# Swaps in a nanobody against DarP

The target is the dual-action ribosomal maturation protein DarP, from Gammaproteobacteria.

Target sequence: MSEHHLPPDSIGEHDEEYLGPSKSQVKREAHAAQALGVGLAELDSEALDRLPITDRLRDAVEQLKATRSRGAAKRQRQYIGRLMREEDVEAIETALRRLDPNSPENQRRQMQAEAWRDALIDDHEAITRFIDSYPAVDVQHLRQLQRSARTEAAREEYGKASRALFLEVRDVIEAAGDMNDEGTNPA

Starting nanobody, numbered sequentially along the chain: QVQLQESGGGLVQAGGSLRLSCAASGSSSFIFEMGWYRQAPGKEREQVAGIFITGTTYYADSVKGRFTISRDNDTVYLQMNSLKPEDTAVYYCAALAFSSENPSLPTRYWGQGTQVTVSS

All structures and outcomes here are computed predictions, not measurements, and real binding may differ.

## The CDR loops and the target's helices

Q: What's the verdict on Phe52Asn/Pro103Tyr/Pro106Leu?

A: Unfavourable, with far weaker predicted binding. In the starting design, binder Phe52 in CDR2 rests against target Glu93 and Arg97, and binder Pro106 in CDR3 against target Leu99. The variant cannot be placed reliably, so no new contacts explain the drop. The start remains the incumbent, the best design so far and the base for the next variant.

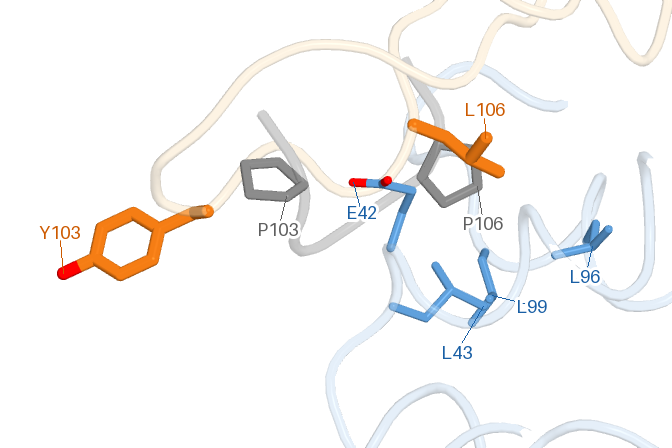
Pro103Tyr/Pro106Leu overlaid on the incumbent's pose, with old side chains gray, new ones orange, and target Glu42, Leu43, Leu96 and Leu99 blue. These views use one predicted model apiece and draw its polar contacts as dashes; the text follows the consensus of the predictions, so the two can differ.

Q: Does Ser99Asn/Ser104Asp render the binder less effective at binding the target?

A: No, it is predicted to be about equally effective, and the incumbent stays. Binder position 99 has no lasting contact with either side chain. Binder Ser104 only grazes the target, whereas Asp104 lies against target Asp44. Repulsion between the two acids may cancel the benefit of closer contact.

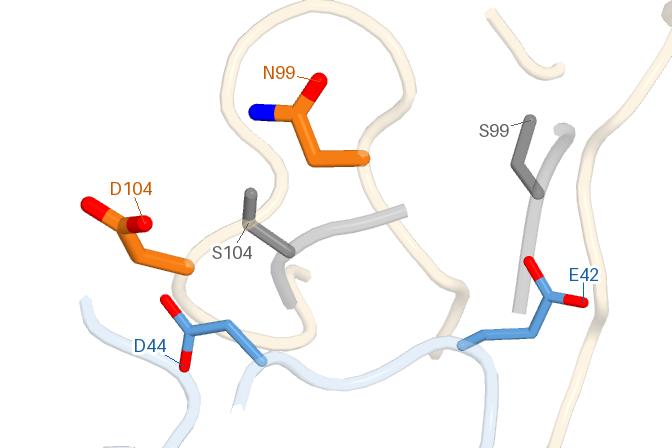
Ser99Asn/Ser104Asp with target Glu42 and Asp44.

Q: Does Phe52His/Pro103Tyr make this binder stickier to the target?

A: No, less sticky in the prediction. Binder His52 hydrogen-bonds to target Glu93 but gives up the phenylalanine's contact with Arg97, while binder Tyr103 reaches target Glu42 and Lys65. The binder shifts and its Thr54 loses a hydrogen bond to target Glu93, so the losses may outweigh the gains.

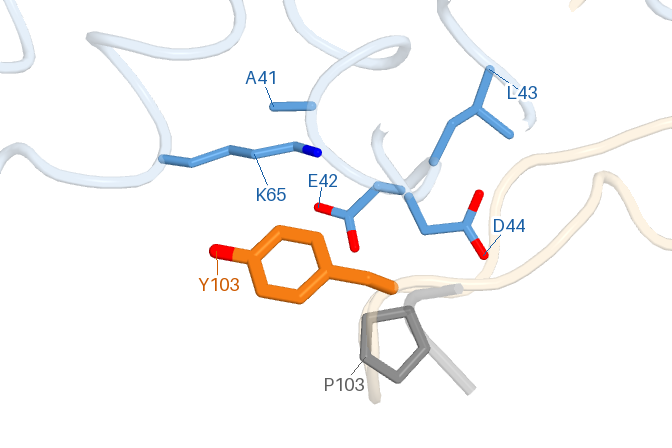
Pro103Tyr with target Glu42, Leu43, Asp44 and Lys65.

Q: Does the Thr54Lys/Pro103Arg/Arg108Lys variant hold on to the target more tightly?

A: Seemingly not; its modelled grip loosens. At binder position 54, lysine trades the hydrogen bond with target Glu93 for contact with Glu29 and Val89. Binder Lys108 has a backbone hydrogen bond to target Asp100 where arginine has a salt bridge, and binder Arg103 hardly engages. Losing those two original polar links is a plausible cause.

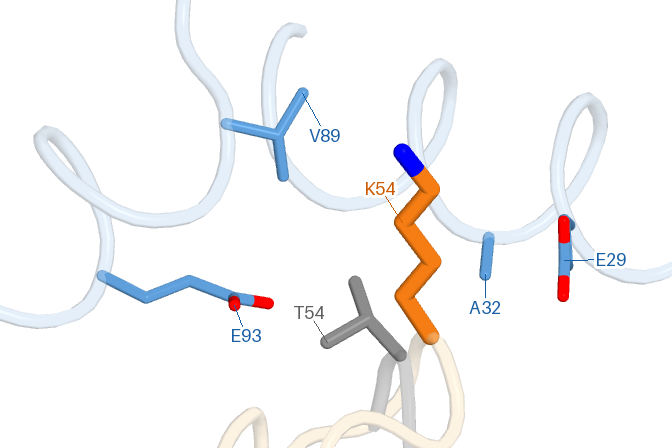
Thr54Lys with target Glu29, Ala32, Val89 and Glu93.

Q: What is the expected affinity change for the Phe32Asn/Thr54Trp/Pro103Ala variant?

A: A large decrease, with no dependable bound arrangement. In the incumbent, Phe32 of CDR1 lies against target Leu96, a hydrophobic pairing that asparagine would imitate poorly. Tryptophan also replaces the small, hydrogen-bonding Thr54 of the binder with a bulky ring. Any of the three swaps could contribute.

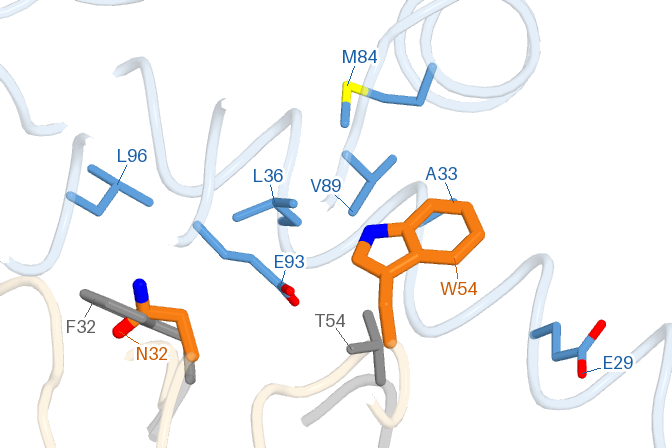
Phe32Asn/Thr54Trp with target Leu36, Val89, Glu93 and Leu96.

## Around target Arg97 and Asp100

Q: What's the verdict on Pro106Arg/Arg108Tyr?

A: Unfavourable: computed binding weakens. Binder Arg106 keeps the proline's contact with target Leu99 and adds hydrogen bonds to the target backbone at Leu96 and Leu99. Binder Tyr108, however, offers target Asp100 a hydrogen bond in place of a salt bridge. The charge pair may be worth more than the added bonds.

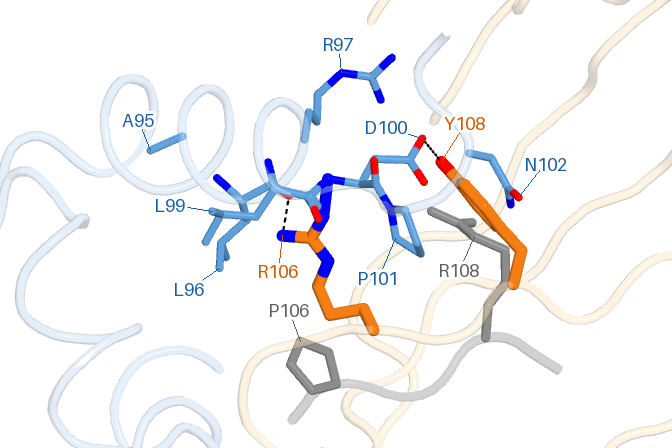
Pro106Arg/Arg108Tyr with target Leu96, Arg97, Leu99 and Asp100.

Q: Does Phe52His/Tyr58Leu/Arg108Lys render the binder less effective?

A: Yes, it is predicted to be far less effective. The incumbent's Phe52 and Tyr58 both lean on target Arg97, and its Arg108 pairs with target Asp100. Disturbing all three may remove too much support, though the variant's placement is too uncertain to check this.

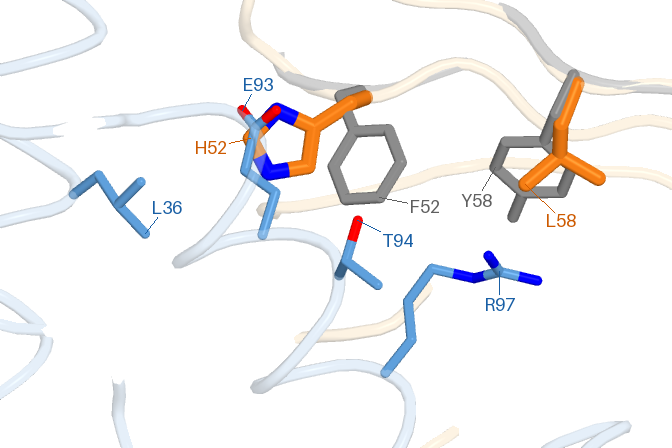
Phe52His/Tyr58Leu overlaid on the incumbent's pose, with target Glu93, Thr94 and Arg97.

Q: Does Phe52His/Tyr58Glu make this binder stickier?

A: No, it is expected to be less sticky. Binder His52 retains contact with target Glu93 and Arg97, and binder Glu58 replaces the tyrosine's packing on that arginine with a salt bridge. The pose moves, but these reasonable-looking contacts do not explain the decline. The start is still the incumbent.

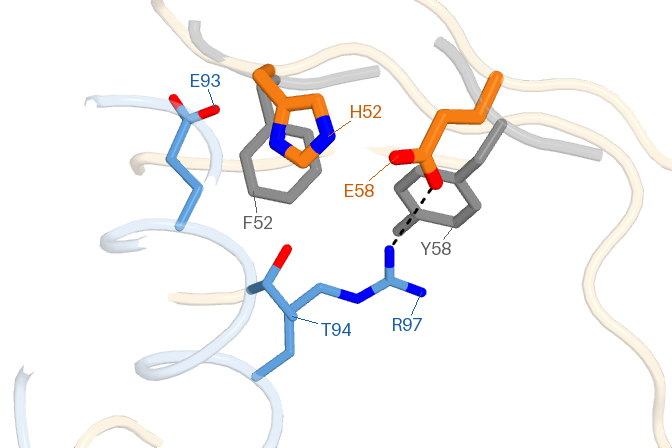
Phe52His/Tyr58Glu with target Glu93, Thr94 and Arg97.

## CDR3 beside target Asp44 and Glu46

Q: Does the Ser104Arg/Leu105Thr variant hold on more tightly?

A: Seemingly yes, by prediction, and it becomes the incumbent. Where serine only brushes the surface, binder Arg104 forms salt bridges with target Asp44 and Glu46. Binder Thr105 settles against target Leu99 and Pro101, whereas leucine scarcely makes contact. A long, positive side chain plausibly suits this acidic patch, though neither swap is tested alone.

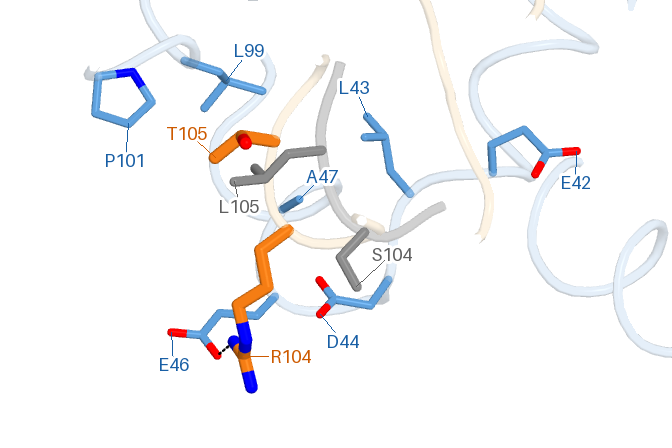
Ser104Arg/Leu105Thr with target Asp44, Glu46, Leu99 and Pro101.

## CDR1 and CDR2 beside target Leu36 and Glu93

Q: What is the expected affinity change for the Ser28Gly/Phe52Ser variant?

A: An increase, and both swaps carry forward. Binder Ser52 exchanges the ring's packing for a hydrogen bond to target Glu93, while binder Gly28 just skims target Glu42. The binder repositions, bringing its Phe30 against target Leu36, Leu43 and Leu96. A smaller residue at 52, a more flexible CDR1, or both may permit this hydrophobic fit.

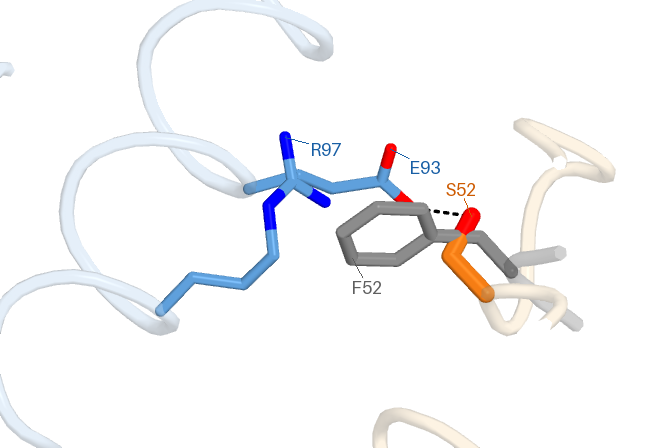
Phe52Ser with target Glu93 and Arg97.

Q: What's the verdict on Phe30Tyr/Thr56Tyr?

A: Unfavourable, with weaker modelled binding. In a shifted pose, binder Tyr30 touches target Val38, Gly39 and Glu42 but leaves the leucines that phenylalanine reaches. Binder Tyr56 meets target Glu90, where threonine only grazes Glu93. The extra hydroxyl at position 30 may be ill suited to the leucine patch.

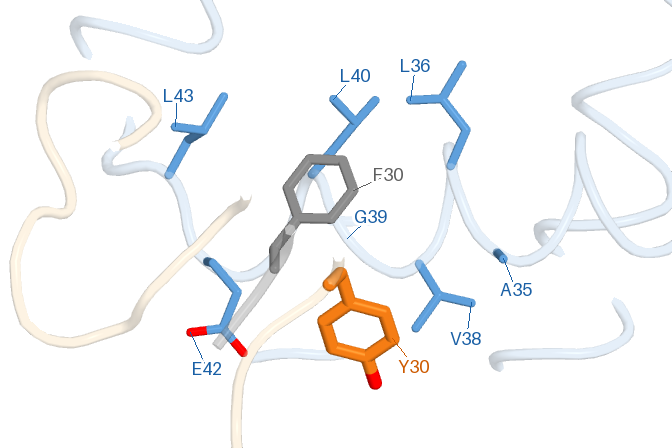
Phe30Tyr with target Leu36, Val38, Gly39, Glu42 and Leu43.

Q: Does Phe30Tyr/Ile53His/Thr54Tyr render the binder less effective?

A: Yes, much less effective, as computed. The pose changes, and binder Tyr30 hydrogen-bonds to target Glu93 while leaving Leu43 and Leu96. Binder His53 loses the isoleucine's packing against target Ala35 and Leu36, and binder positions 52 and 54 no longer hydrogen-bond to target Glu93. Hydrophobic and polar losses probably add up.

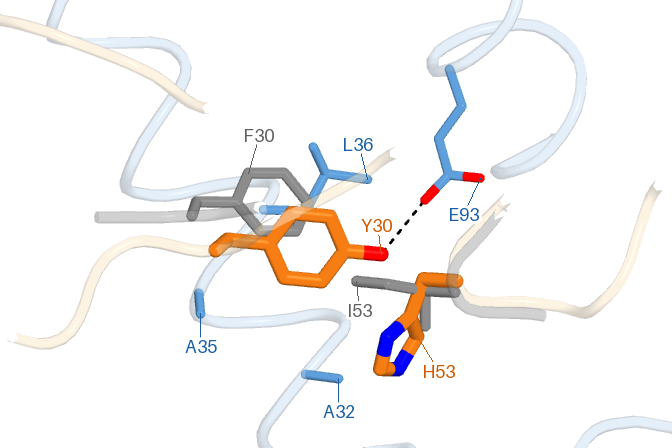
Phe30Tyr/Ile53His with target Ala32, Ala35, Leu36 and Glu93, the incumbent overlaid on the variant's pose.

## Across the leucine patch and its charged rim

Q: Does Ile53Leu/Leu96Glu/Phe98Tyr make this binder stickier?

A: No, it is predicted to be about equally sticky, so the swaps are not kept. Binder Leu53 still covers target Ala35 and Leu36. Binder Tyr98 preserves the ring's contacts with target Leu43, Leu96 and Leu99, adding a hydrogen bond to the target's Leu96 backbone. Binder Glu96 puts a negative charge near target Asp100, which may offset any gain.

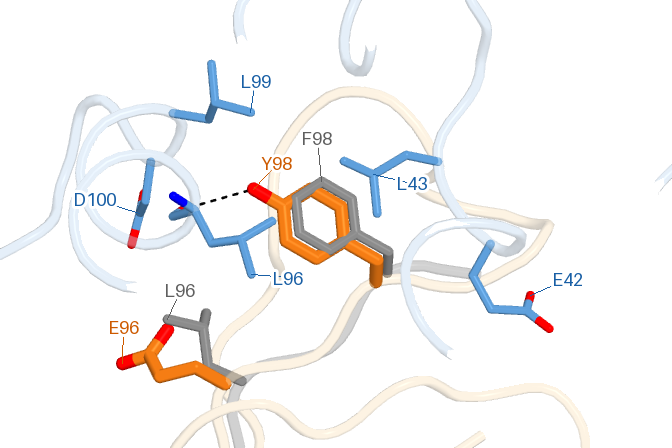
Leu96Glu/Phe98Tyr with target Leu43, Leu96, Leu99 and Asp100.

Q: Does the Gly28Asn/Thr54Tyr variant hold on more tightly?

A: Seemingly not; its computed grip stays similar, and the incumbent stands. Binder position 28 remains peripheral. Binder Tyr54 loses the threonine's side-chain hydrogen bond to target Glu93 but keeps the backbone one, and lies against target Ala32, Ala33 and Val89. This position apparently has room for a ring.

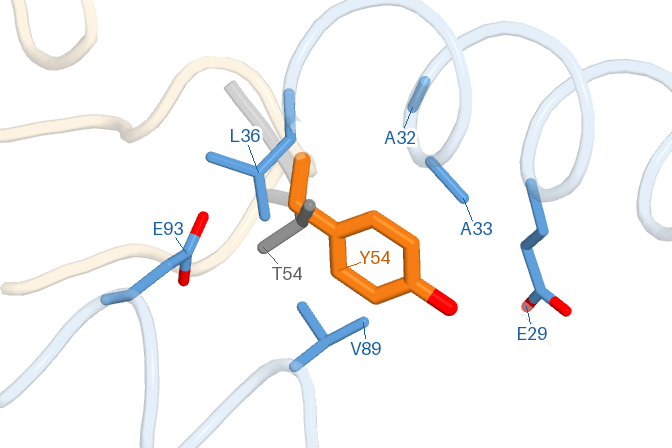
Thr54Tyr with target Ala32, Ala33, Val89 and Glu93.

Q: What is the expected affinity change for the Phe32Asp/Phe98Tyr/Pro103Val variant?

A: A large decrease, and no trustworthy complex emerges. The incumbent's Phe32 covers target Leu96 and Arg97, while its Pro103 sits against target Leu43 and shares a backbone hydrogen bond with Asp44. Since Phe98Tyr is tolerated in an earlier combination, suspicion falls on placing a charge at 32 or losing the proline's rigidity.

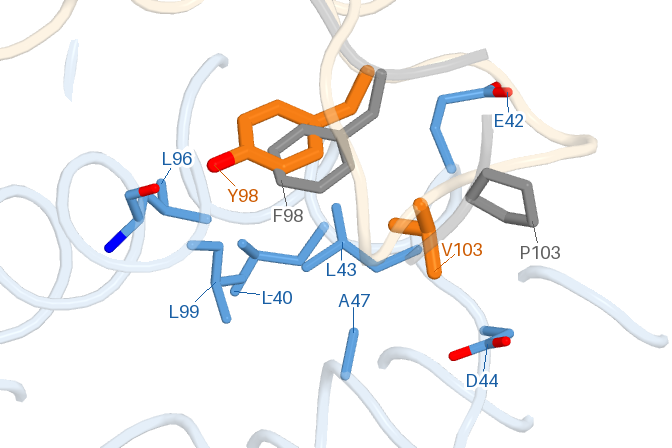
Phe98Tyr/Pro103Val overlaid on the incumbent's pose, with target Leu43, Asp44, Leu96 and Leu99.

Q: What's the verdict on Gly28Arg/Glu33Leu/Ser52Glu?

A: Favourable: predicted binding improves, making this the incumbent. Binder Glu52 gives up the serine's hydrogen bond to target Glu93 and forms a salt bridge with Arg97. Binder Leu33 packs against that arginine, which Glu33 hardly reaches, and binder Tyr58 gains a hydrogen bond to it. Together these may outweigh having binder Glu52 near the acidic target Glu93. Binder Arg28 makes little contact.

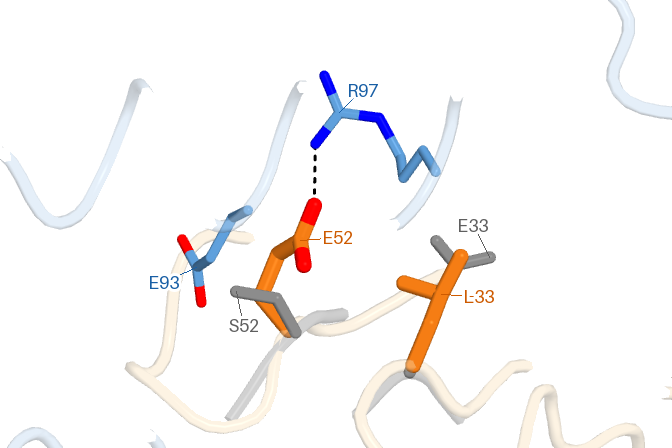
Glu33Leu/Ser52Glu with target Glu93 and Arg97.

Q: Does Phe30Val/Arg104Asn render the binder less effective?

A: No, it is modelled as about equally effective, and the incumbent is retained. Binder Val30 touches only target Ala35, forfeiting the leucine contacts. Binder Asn104 trades the salt bridges with target Asp44 and Glu46 for a backbone hydrogen bond to Arg50. The binder's framework Tyr37 gains contact with target Pro104 and Glu105, but the contacts do not clearly explain why the losses cost so little.

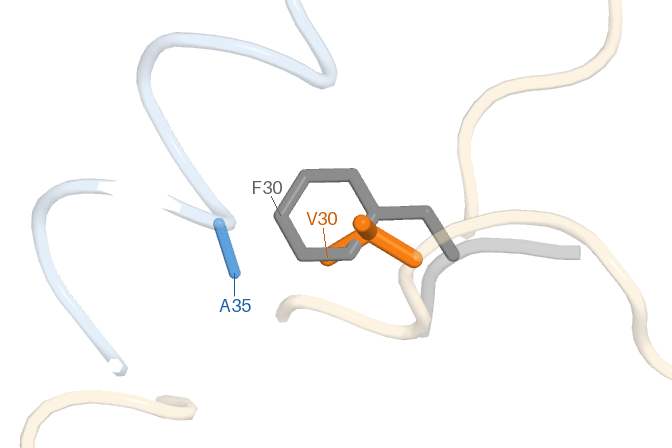
Phe30Val with target Ala35, the incumbent overlaid on the variant's pose.

## The whole interface

The best design overall is the Gly28Arg/Glu33Leu/Ser52Glu variant. It differs from the start by Ser28Arg/Glu33Leu/Phe52Glu/Ser104Arg/Leu105Thr and is predicted to bind far better, with a confidently modelled interface.

Final sequence: QVQLQESGGGLVQAGGSLRLSCAASGSRSFIFLMGWYRQAPGKEREQVAGIEITGTTYYADSVKGRFTISRDNDTVYLQMNSLKPEDTAVYYCAALAFSSENPRTPTRYWGQGTQVTVSS

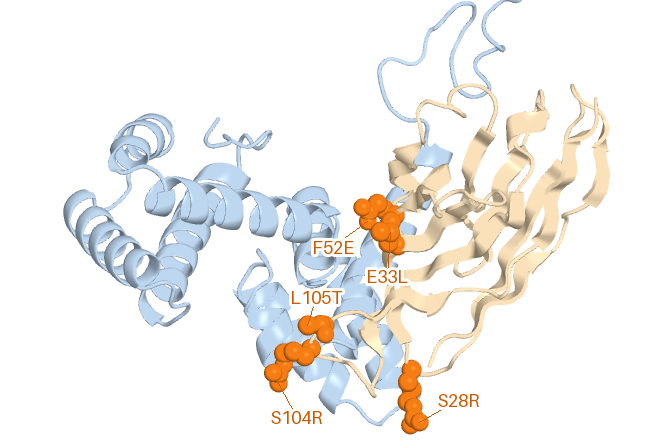
The final complex, with the target pale blue, the binder pale orange and side chains that differ from the start as orange spheres.

The predictions favour hydrophobic cover for target Leu36, Leu43, Leu96 and Leu99, supplied by binder Phe30, Phe32, Ile53 and Phe98. In the combinations tried, the binder tolerates valine at 30, leucine at 53 and tyrosine at 98.

Around that patch, they favour partners for the target's charges. Target Arg97 is met by an acid at binder position 52, a hydrophobic side chain at 33 and tyrosine at 58. Target Glu93 takes hydrogen bonds from binder Thr54, and target Asp100 pairs with binder Arg108. Binder Pro103 and Arg104 fit the region around target Asp44, although that arginine appears replaceable.

They disfavour variants with a polar residue at binder position 32, tyrosine at 30 or histidine at 52, and those that replace binder Tyr58, Pro103, Pro106 or Arg108. Each of these swaps comes alongside others, so they are best treated as risks to avoid, with their individual costs unknown.